# Fitting a minibinder to ribonuclease P protein component 2

The surface covered by this binder combined two kinds of terrain: helices bearing exposed phenylalanines and other hydrophobic side chains, and neighbouring strands where isoleucines mixed with polar and charged residues. It belonged to ribonuclease P protein component 2 from Candidatus Lokiarchaeota, and the binder was a helical protein of 91 residues.

Target sequence: MKLKYIRQRYILFEVICPSKQNFNKEVIIKAIGKKLIKFFGEYNTFKVGLWMIRWDPQNQIGILRVDNVSKYHVISAMFLIKEINSSPVIFHTRKTSGTIKRTLKIWRQIFSCLPPRQEKR

Starting binder: DERERLLEIIKDLPEEGKEIVKFYVYIIFGPEEVEEILEKEMSEEEALELLEKAREKAEEEGSKYAPLLAEIAETLKRYFELAKKLEAASQ

Folding the sequences together gives this model.
């Protein structure tokens, strides 16, 4: 049965920082995970299925894949992140979608840059 | 233009916050009490008022959501304030 794949969500987001920052995807995922653990604990954070599908470190734009039931928990965690490596940041969710294809289309419509190729593991 | 992008983001952050509020109000109060609220546009004051009511109920129940809702409220207040300042400065 394919129900788990149907239940996934893609979150298109950007990170805004007053100074130019090129955070890599590992730094971003760690920051989100840390905030999730703070409010929901390690077990519930593990169940989120958090995965960075696309990351553009030059423009600080990304697409997360999460379990659909955890979508707003992840968005909330991002909303509450105030700094990374002592640099002030704002996480801004642009759109959520049920497919990567629709999410990439929205990326092209909103941003003036092309989505990067799929990230290596 | 980067200034236009920042203004658009600042304008959008309050609306993102209101959607978060709707989610947690639904979680805390359940669908019976909030179905009408989920369909309405909320003012800034209405969103913060609902969030405080949800926080109080979560605290009474000993729910882990109480401190999370408090932080969401603080963050949302900051973004409401920022949006007002940018609106005033654009005169």
């Amino acid at each position: 049965m394919k129900l788990k794949y149907i239940r996934q969500r893609y979150i298109l987001f950007e990170v805004i920082c007053p100074s130019k920052q090129n955070f890599n995807k590992e730094v971003i995922i760690k920051a989100i995970g840390k905030k999730l653990i703070k409010f929901f604990g390690e077990y519930n954070t593990f169940k989120v299925g958090l995965w960075m599908i696309r990351w553009d470190p030059q423009n600080q734009i990304g697409i997360l894949r999460v379990d659909n039931v955890s979508k707003y928990h992840v968005i909330s965690a991002m909303f509450l992140i105030k700094e990374i490596n002592s640099s002030p940041v704002i996480f801004h969710t642009r759109k959520t979608s049920g497919t990567i294809k629709r999410t990439l289309k929205i990326w092209r419509q909103i941003f003036s840059c092309l989505p990067p190729r799929q990230e290596k593991r | 233009d980067e200034r236009e992008r920042l203004l658009e983001i600042i304008k959008d952050l309050p609306e993102e916050g209101k959607e978060i509020v709707k989610f947690y109000v639904y979680i805390i109060f359940g669908p019976e009490e909030v179905e009408e609220i989920l369909e309405k546009e909320m003012s800034e004051e209405e969103a913060l008022e609902l969030l405080e009511k949800a926080r109080e109920k979560a605290e009474e129940e000993g729910s882990k959501y109480a401190p999370l809702l408090a932080e969401i409220a603080e963050t949302l207040k900051r973004y409401f304030e920022l949006a007002k300042k940018l609106e005033a400065a654009s005169q």

All structures here, and the effects of all sequence changes, were computed rather than measured.

The binder met the target with two helices. Helix 1 ran from the target's Glu14 and His92, on the strands, across to its helical residues Phe79 and Tyr72. Helix 4 covered the target's Phe39, Phe40 and Leu80 and also reached Phe79. A script chose the substitutions, all in the binder. Each mutant was built on and compared with the reference, meaning the best design up to that point.

## 1. Leu13Phe and Glu19Lys

Combining Leu13Phe and Glu19Lys in helix 1 gave a large predicted loss. Leu13 had rested against the target's Ile90 and His92, whereas phenylalanine met its Phe79 instead. Position 19 only grazed the target's Tyr72 with either charge. The larger ring may have fitted poorly against the strand, though the lysine could also have contributed. The starting design remained the reference.

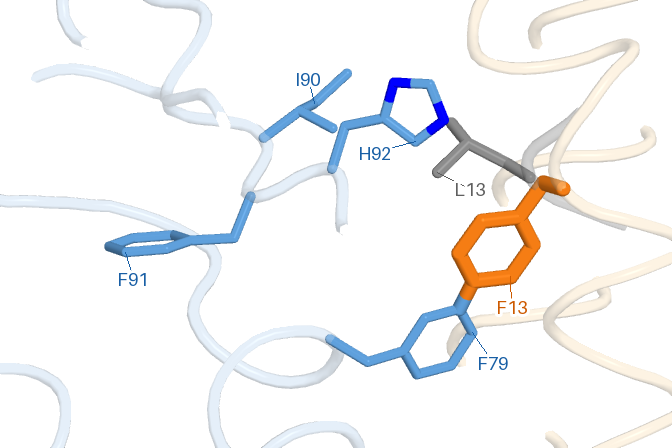
Leu13Phe beside target Phe79, Ile90, Phe91 and His92, with the old side chain in gray, the new one in orange and target residues in blue. In every panel, a dashed line is a polar contact in that particular model; the description keeps to bonds found in a majority of the models.

## 2. Ile20Arg and Phe23His

With Ile20Arg and Phe23His, predicted binding was far weaker. In helix 1, Ile20 had covered the target's Ile75 and Phe79, and Phe23 had leaned on its Tyr72 and His73. The mutant could not be placed reliably, so its contacts were unknown. Putting a charge against a hydrophobic patch was a plausible cause.

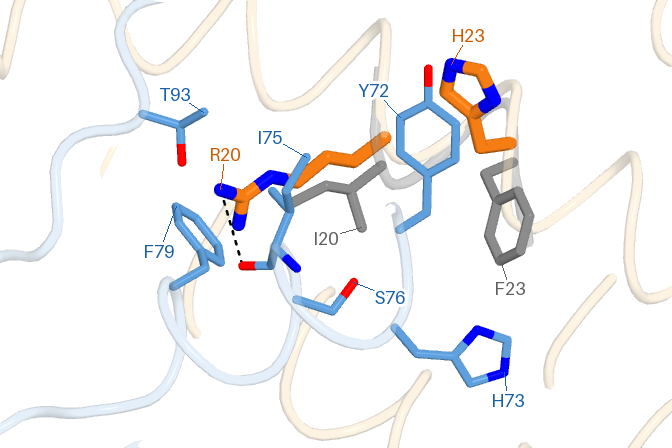
Ile20Arg and Phe23His with target Tyr72, His73, Ile75 and Phe79.

## 3. Arg5Pro, Ile9Leu and Glu71Asp

The mutant carrying Arg5Pro, Ile9Leu and Glu71Asp was far inferior by the score. Two salt bridges disappeared, from Arg5 to the target's Glu14 and from Glu71, in helix 4, to its Lys38. The shorter Asp71 also lost the target's Phe39, while Leu9 kept its packing on the strands. Proline lacks the backbone hydrogen that helices use for bonding, so it may also have disturbed helix 1.

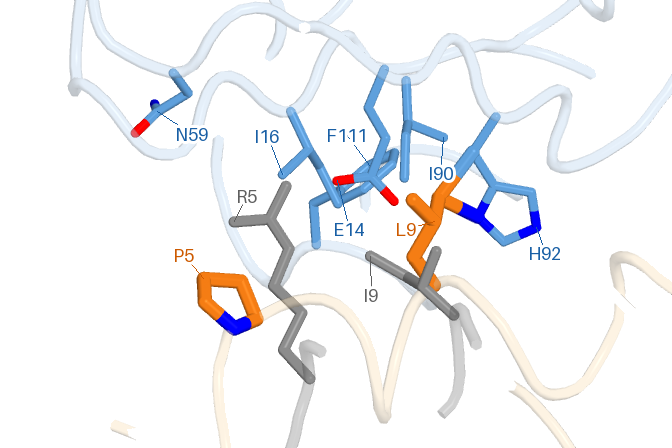
Ile9Leu and Arg5Pro near target Glu14, Ile16, Ile90 and His92.

## 4. Glu19Ala and Ile20Leu

Glu19Ala with Ile20Leu was expected to make a much stronger binder, and this mutant became the reference. Leu20 retained the target's Ile75 and Phe79 and added its Ser76, while binder Tyr24 settled against target His73. Ala19 made no lasting contact. Leucine's different branching may have fitted the patch better, and both new residues favor helices, so either could have helped.

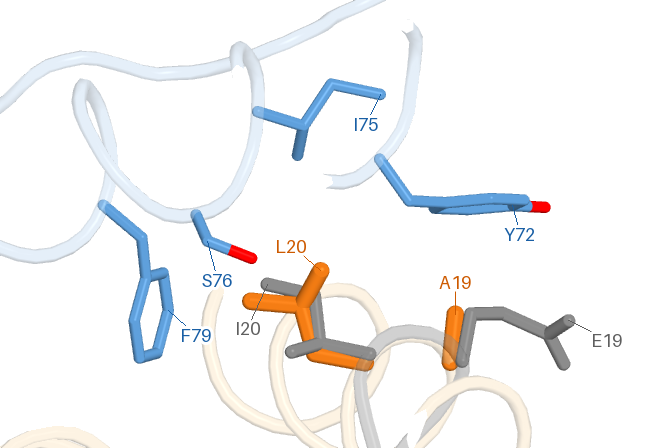
Ile20Leu and Glu19Ala with target Tyr72, Ile75, Ser76 and Phe79.

## 5. Glu16Tyr and Thr75Lys

Glu16Tyr and Thr75Lys together were predicted to be very harmful. Both original residues had touched the target's Phe79, from helices 1 and 4 respectively, and Glu16 had also hydrogen-bonded to its Thr93. No dependable binding arrangement emerged for the mutant. Two larger side chains may have crowded the space around that phenylalanine.

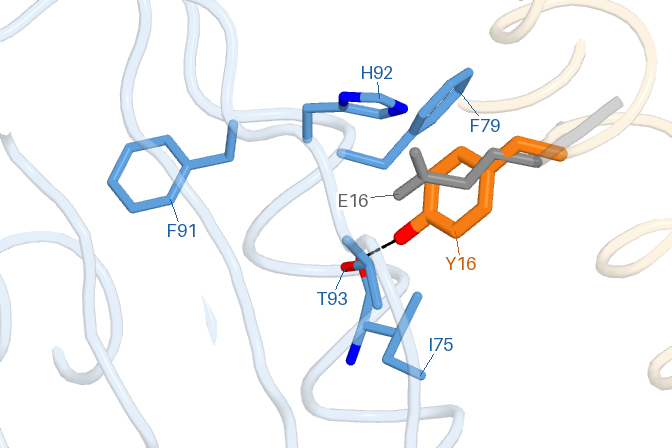
Glu16Tyr among target Ile75, Phe79, His92 and Thr93.

## 6. Glu71Gln and Glu74Arg

Predicted binding fell sharply with Glu71Gln and Glu74Arg in helix 4. Glutamine preserved the packing against the target's Phe39 and Leu80 but, being neutral, lost the salt bridge to its Lys38. Glu74 had brushed the target's Lys82, and arginine found no regular partner. Removing negative charge near two lysines probably explained the cost.

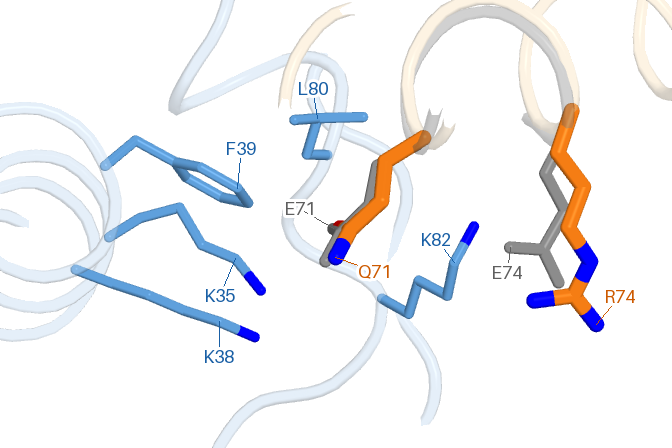
Glu71Gln and Glu74Arg alongside target Lys38, Phe39, Leu80 and Lys82.

## 7. Val21Thr and Arg78Glu

Val21Thr plus Arg78Glu brought a predicted gain, and both were carried forward. In helix 4, Arg78 had placed a positive charge near the target's Lys82, and glutamate turned that pairing into a salt bridge. Binder Arg5 also picked up target Phe111. Position 21 had no consistent contact before or after, making the charge reversal the likelier explanation, although it was not tested alone.

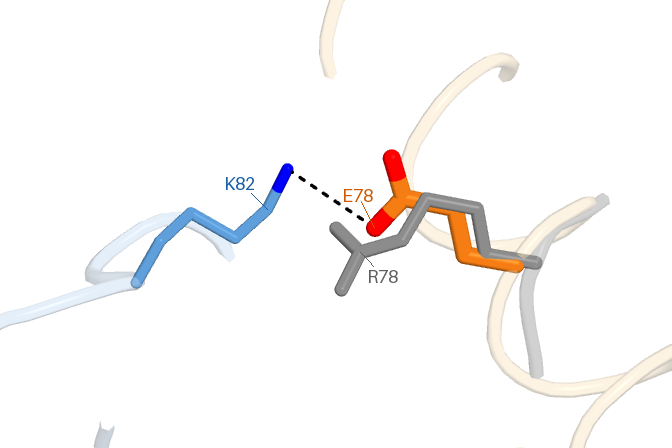
Arg78Glu next to target Lys82.

## 8. Leu20Phe and Phe23Asp

The Leu20Phe and Phe23Asp mutant was expected to be a much weaker binder. Phe20 still touched the target's Ile75 and Phe79 but lost its Ser76, and Asp23 offered target Tyr72 a small charged group in place of a broad ring. Further along helix 1, Asp12 lost its hydrogen bond to target His92, suggesting that the helix sat less well.

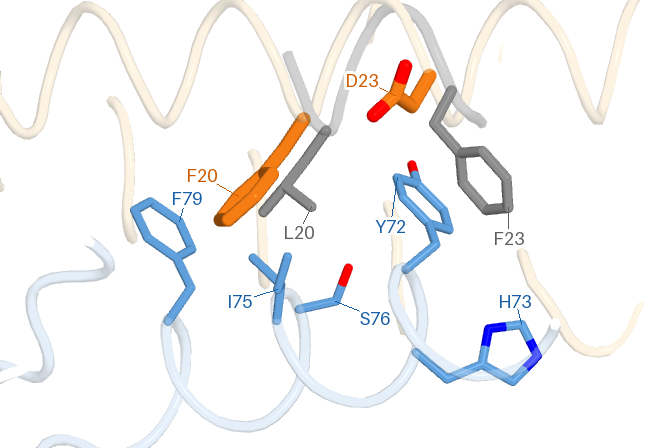
Leu20Phe and Phe23Asp with target Tyr72, Ile75, Ser76 and Phe79.

## 9. Leu6Met and Lys64Met

Leu6Met and Lys64Met were predicted to be harmless but offered no clear benefit, so neither was kept. Both turned glancing contacts into packing: Met6 in helix 1 against the target's Ile16, and Met64, in the loop before helix 4, against its Phe40. Meanwhile binder Arg5 lost target Phe111. Extra hydrophobic contact did not automatically mean a better prediction.

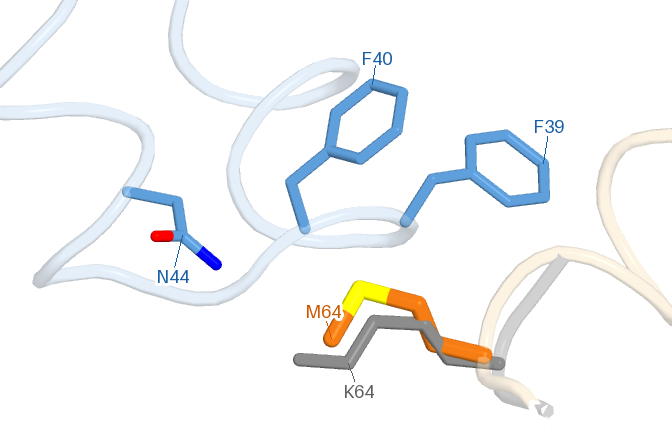
Lys64Met near target Phe39, Phe40 and Asn44.

## 10. Glu2Ala and Arg5Glu

Glu2Ala with Arg5Glu was inferior by the score. Position 2, in the opening loop, had no stable contact in either form. Reversing the charge at position 5 removed a possible repulsion from the target's Arg94, but also the salt bridge to its Glu14 and the packing on its Phe111. Those attractions seemed to outweigh the repulsion.

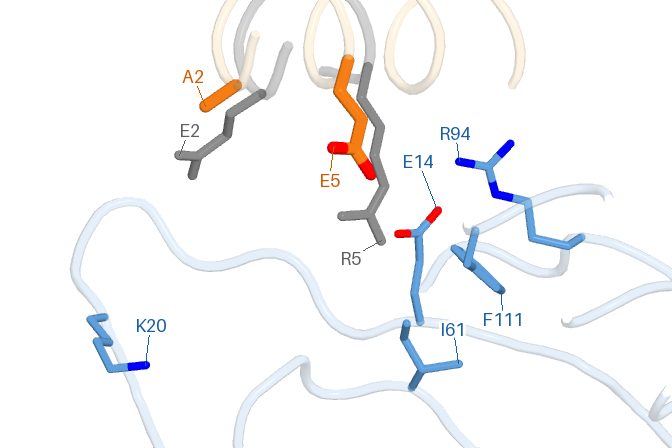
Arg5Glu and Glu2Ala with target Glu14, Arg94 and Phe111.

## 11. Asp12Leu and Glu71Asp

A large predicted loss followed Asp12Leu and Glu71Asp. Leu12, in helix 1, still lay against the target's His92 but could not hydrogen-bond through its side chain, and binder Leu13 lost contact with that histidine. This time Asp71 kept the salt bridge to target Lys38 and its hydrophobic partners. The contacts therefore pointed toward position 12, without clearing the shorter acid.

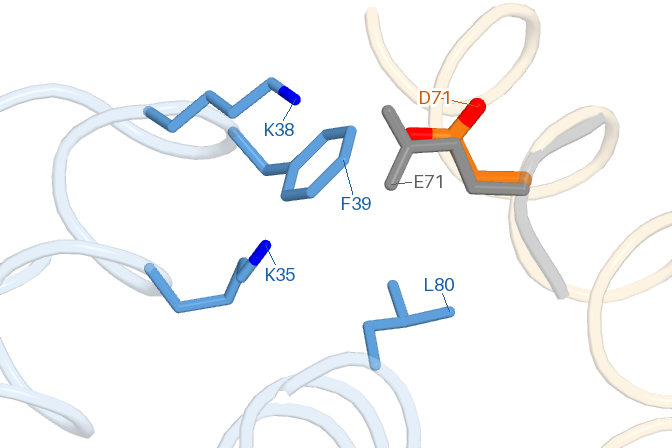
Glu71Asp beside target Lys35, Lys38, Phe39 and Leu80.

## 12. Leu13Asn, Gly17Ala and Leu68Val

Together, Leu13Asn, Gly17Ala and Leu68Val made predicted binding much weaker. Asn13 left the target's Ile90 and His92 for its Phe79, a ring that Gly17 had skimmed and Ala17 did not reliably touch. In helix 4, Val68 still met the target's Phe39 and Phe40, though valine is shorter and less suited to helices than leucine. The three effects could not be separated.

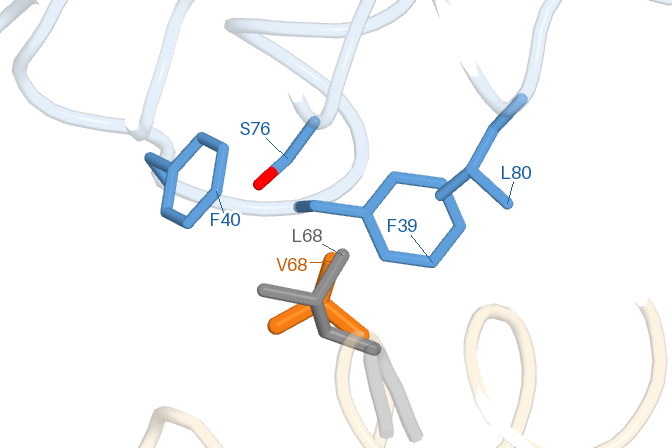
Leu68Val with target Phe39, Phe40, Ser76 and Leu80.

## 13. Asp12Tyr, Tyr65Leu and Pro67Val

Asp12Tyr, Tyr65Leu and Pro67Val were predicted to be strongly harmful as a set. Tyr12 exchanged the hydrogen bond to the target's His92 for one to the backbone of its Thr93. Early in helix 4, Leu65 lost the hydrogen bond to target His73, while Val67 gained packing on target Phe39. The new contacts, including a bond from binder Tyr24 to target His73, apparently did not compensate.

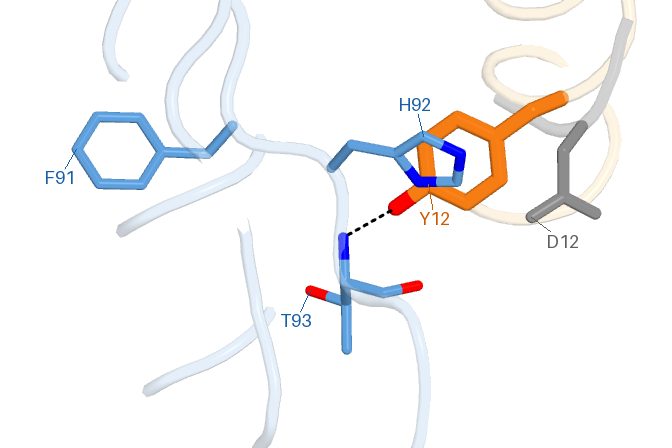
Asp12Tyr alongside target Phe91, His92 and Thr93.

## 14. Leu13Asn, Glu16Thr and Val25Ala

Predicted binding was essentially unchanged by Leu13Asn, Glu16Thr and Val25Ala, and the reference stood. Asn13 again gave up leucine's packing, but here it hydrogen-bonded to the backbone of the target's Phe91, perhaps making up the difference. Thr16 kept the target's Phe79 while losing its Ile75 and the bond to its Thr93. Position 25 stayed out of the interface. Evidently the effect of asparagine at position 13 had to be read alongside its companions.

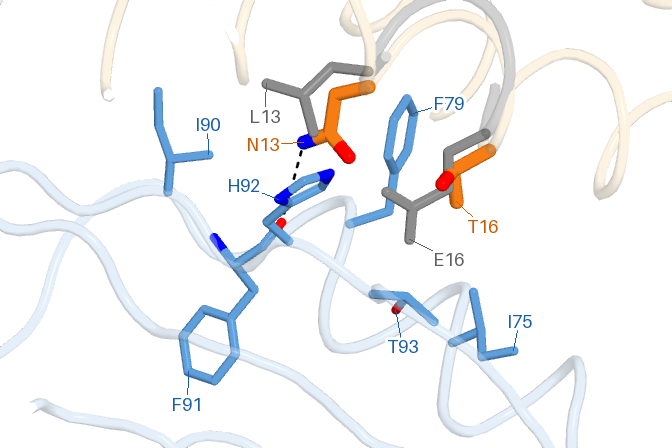
Leu13Asn and Glu16Thr among target Phe79, Ile90, Phe91, His92 and Thr93.

## 15. Arg5Ala, Glu71Arg and Ile72Glu

The combination of Arg5Ala, Glu71Arg and Ile72Glu was far inferior by the score, and its position on the target was uncertain. It removed the salt-bridge partners of the target's Glu14 and Lys38. In the earlier arrangement, Arg71 would have faced a like charge, and Glu72 would have put an acid where isoleucine had covered target Leu80. Any of these could have been costly.

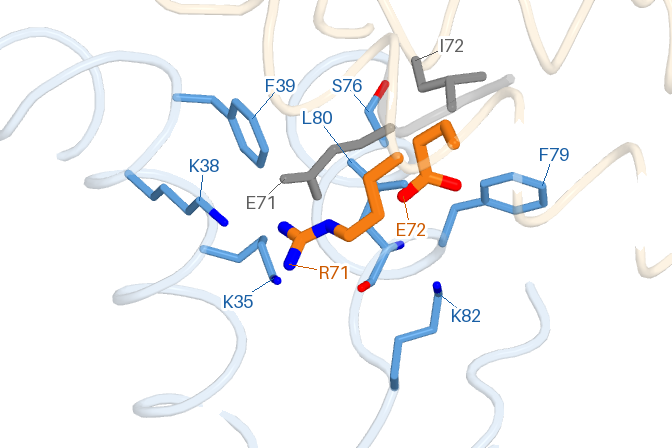
Glu71Arg and Ile72Glu, overlaid on the reference's pose, with target Lys38, Phe39 and Leu80.

## 16. Asp12Phe and Leu82Tyr

Asp12Phe with Leu82Tyr was expected to give a weaker binder. Position 82, in helix 4, had no persistent target contact either way. Phe12 touched the target's His92 without hydrogen-bonding to it, and binder Leu13 lost that histidine. The same had happened with leucine and tyrosine at position 12, suggesting that the small, polar aspartate suited this spot.

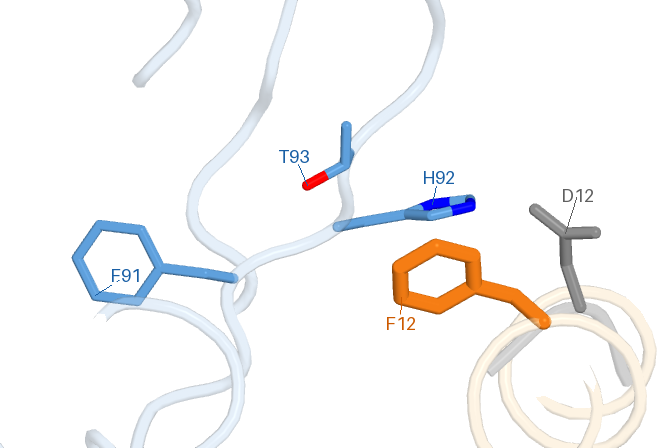
Asp12Phe near target Phe91, His92 and Thr93.

## 17. Glu16Val, Glu33Ala and Lys64Met

Glu16Val, Glu33Ala and Lys64Met produced a predicted gain and were all kept. Val16 gave up the target's Ile75 and the hydrogen bond to its Thr93 but stayed on its Phe79. Met64 met target Phe40, and position 33, in helix 2, remained outside the interface. Binder Thr75 and Leu76 gained packing on target Leu80 and Phe79, respectively. A compact nonpolar residue may have suited this patch better than glutamate, but no mutant isolated it, and Met64 had earlier appeared in a neutral pair.

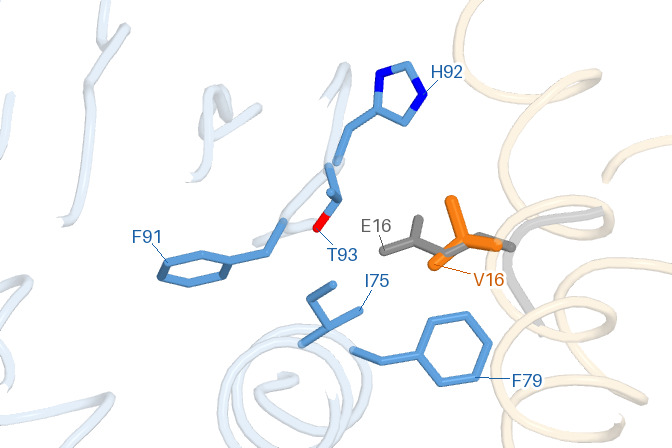
Glu16Val with target Ile75, Phe79, His92 and Thr93.

## The resulting design

Mutant 17 was the best overall, with far stronger predicted binding than the start and a confidently modelled interface. It carried Glu16Val, Glu19Ala, Ile20Leu, Val21Thr, Glu33Ala, Lys64Met and Arg78Glu.

Final binder: DERERLLEIIKDLPEVGKALTKFYVYIIFGPEAVEEILEKEMSEEEALELLEKAREKAEEEGSMYAPLLAEIAETLKEYFELAKKLEAASQ

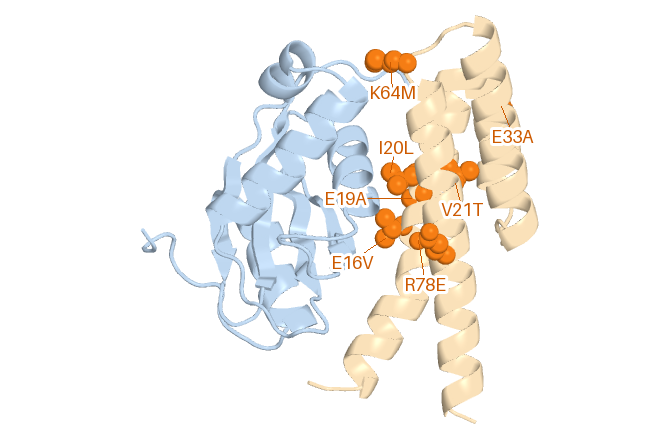
The final complex, with the target in pale blue, the binder in pale orange and side chains that differ from the start as orange spheres.

## What this target wanted

The predictions favored a closely fitted hydrophobic centre. Binder Val16, Leu20, Thr75, Leu76 and Tyr79 surrounded the target's Phe79, with Ile72 on its Leu80, Leu68 on its Phe39 and Phe40, and Phe23 on its Tyr72. Modest aliphatic side chains fared best at binder positions 16 and 20, while position 13 accepted leucine or, in one setting, a hydrogen-bonding asparagine.

Around that centre, they favored complementary polar groups: binder Arg5 opposite target Glu14, binder Glu71 and Glu78 opposite target Lys38 and Lys82, and hydrogen bonds from binder Asp12, Tyr24 and Tyr65 to target His92, Ser76 and His73.

Because substitutions always came in groups, the warnings were inferences too. The predictions argued against aromatic rings at binder positions 13, 16 and 20, charges at 20, 23 and 72, bulky hydrophobic replacements for Asp12, and giving up either Arg5 or Glu71.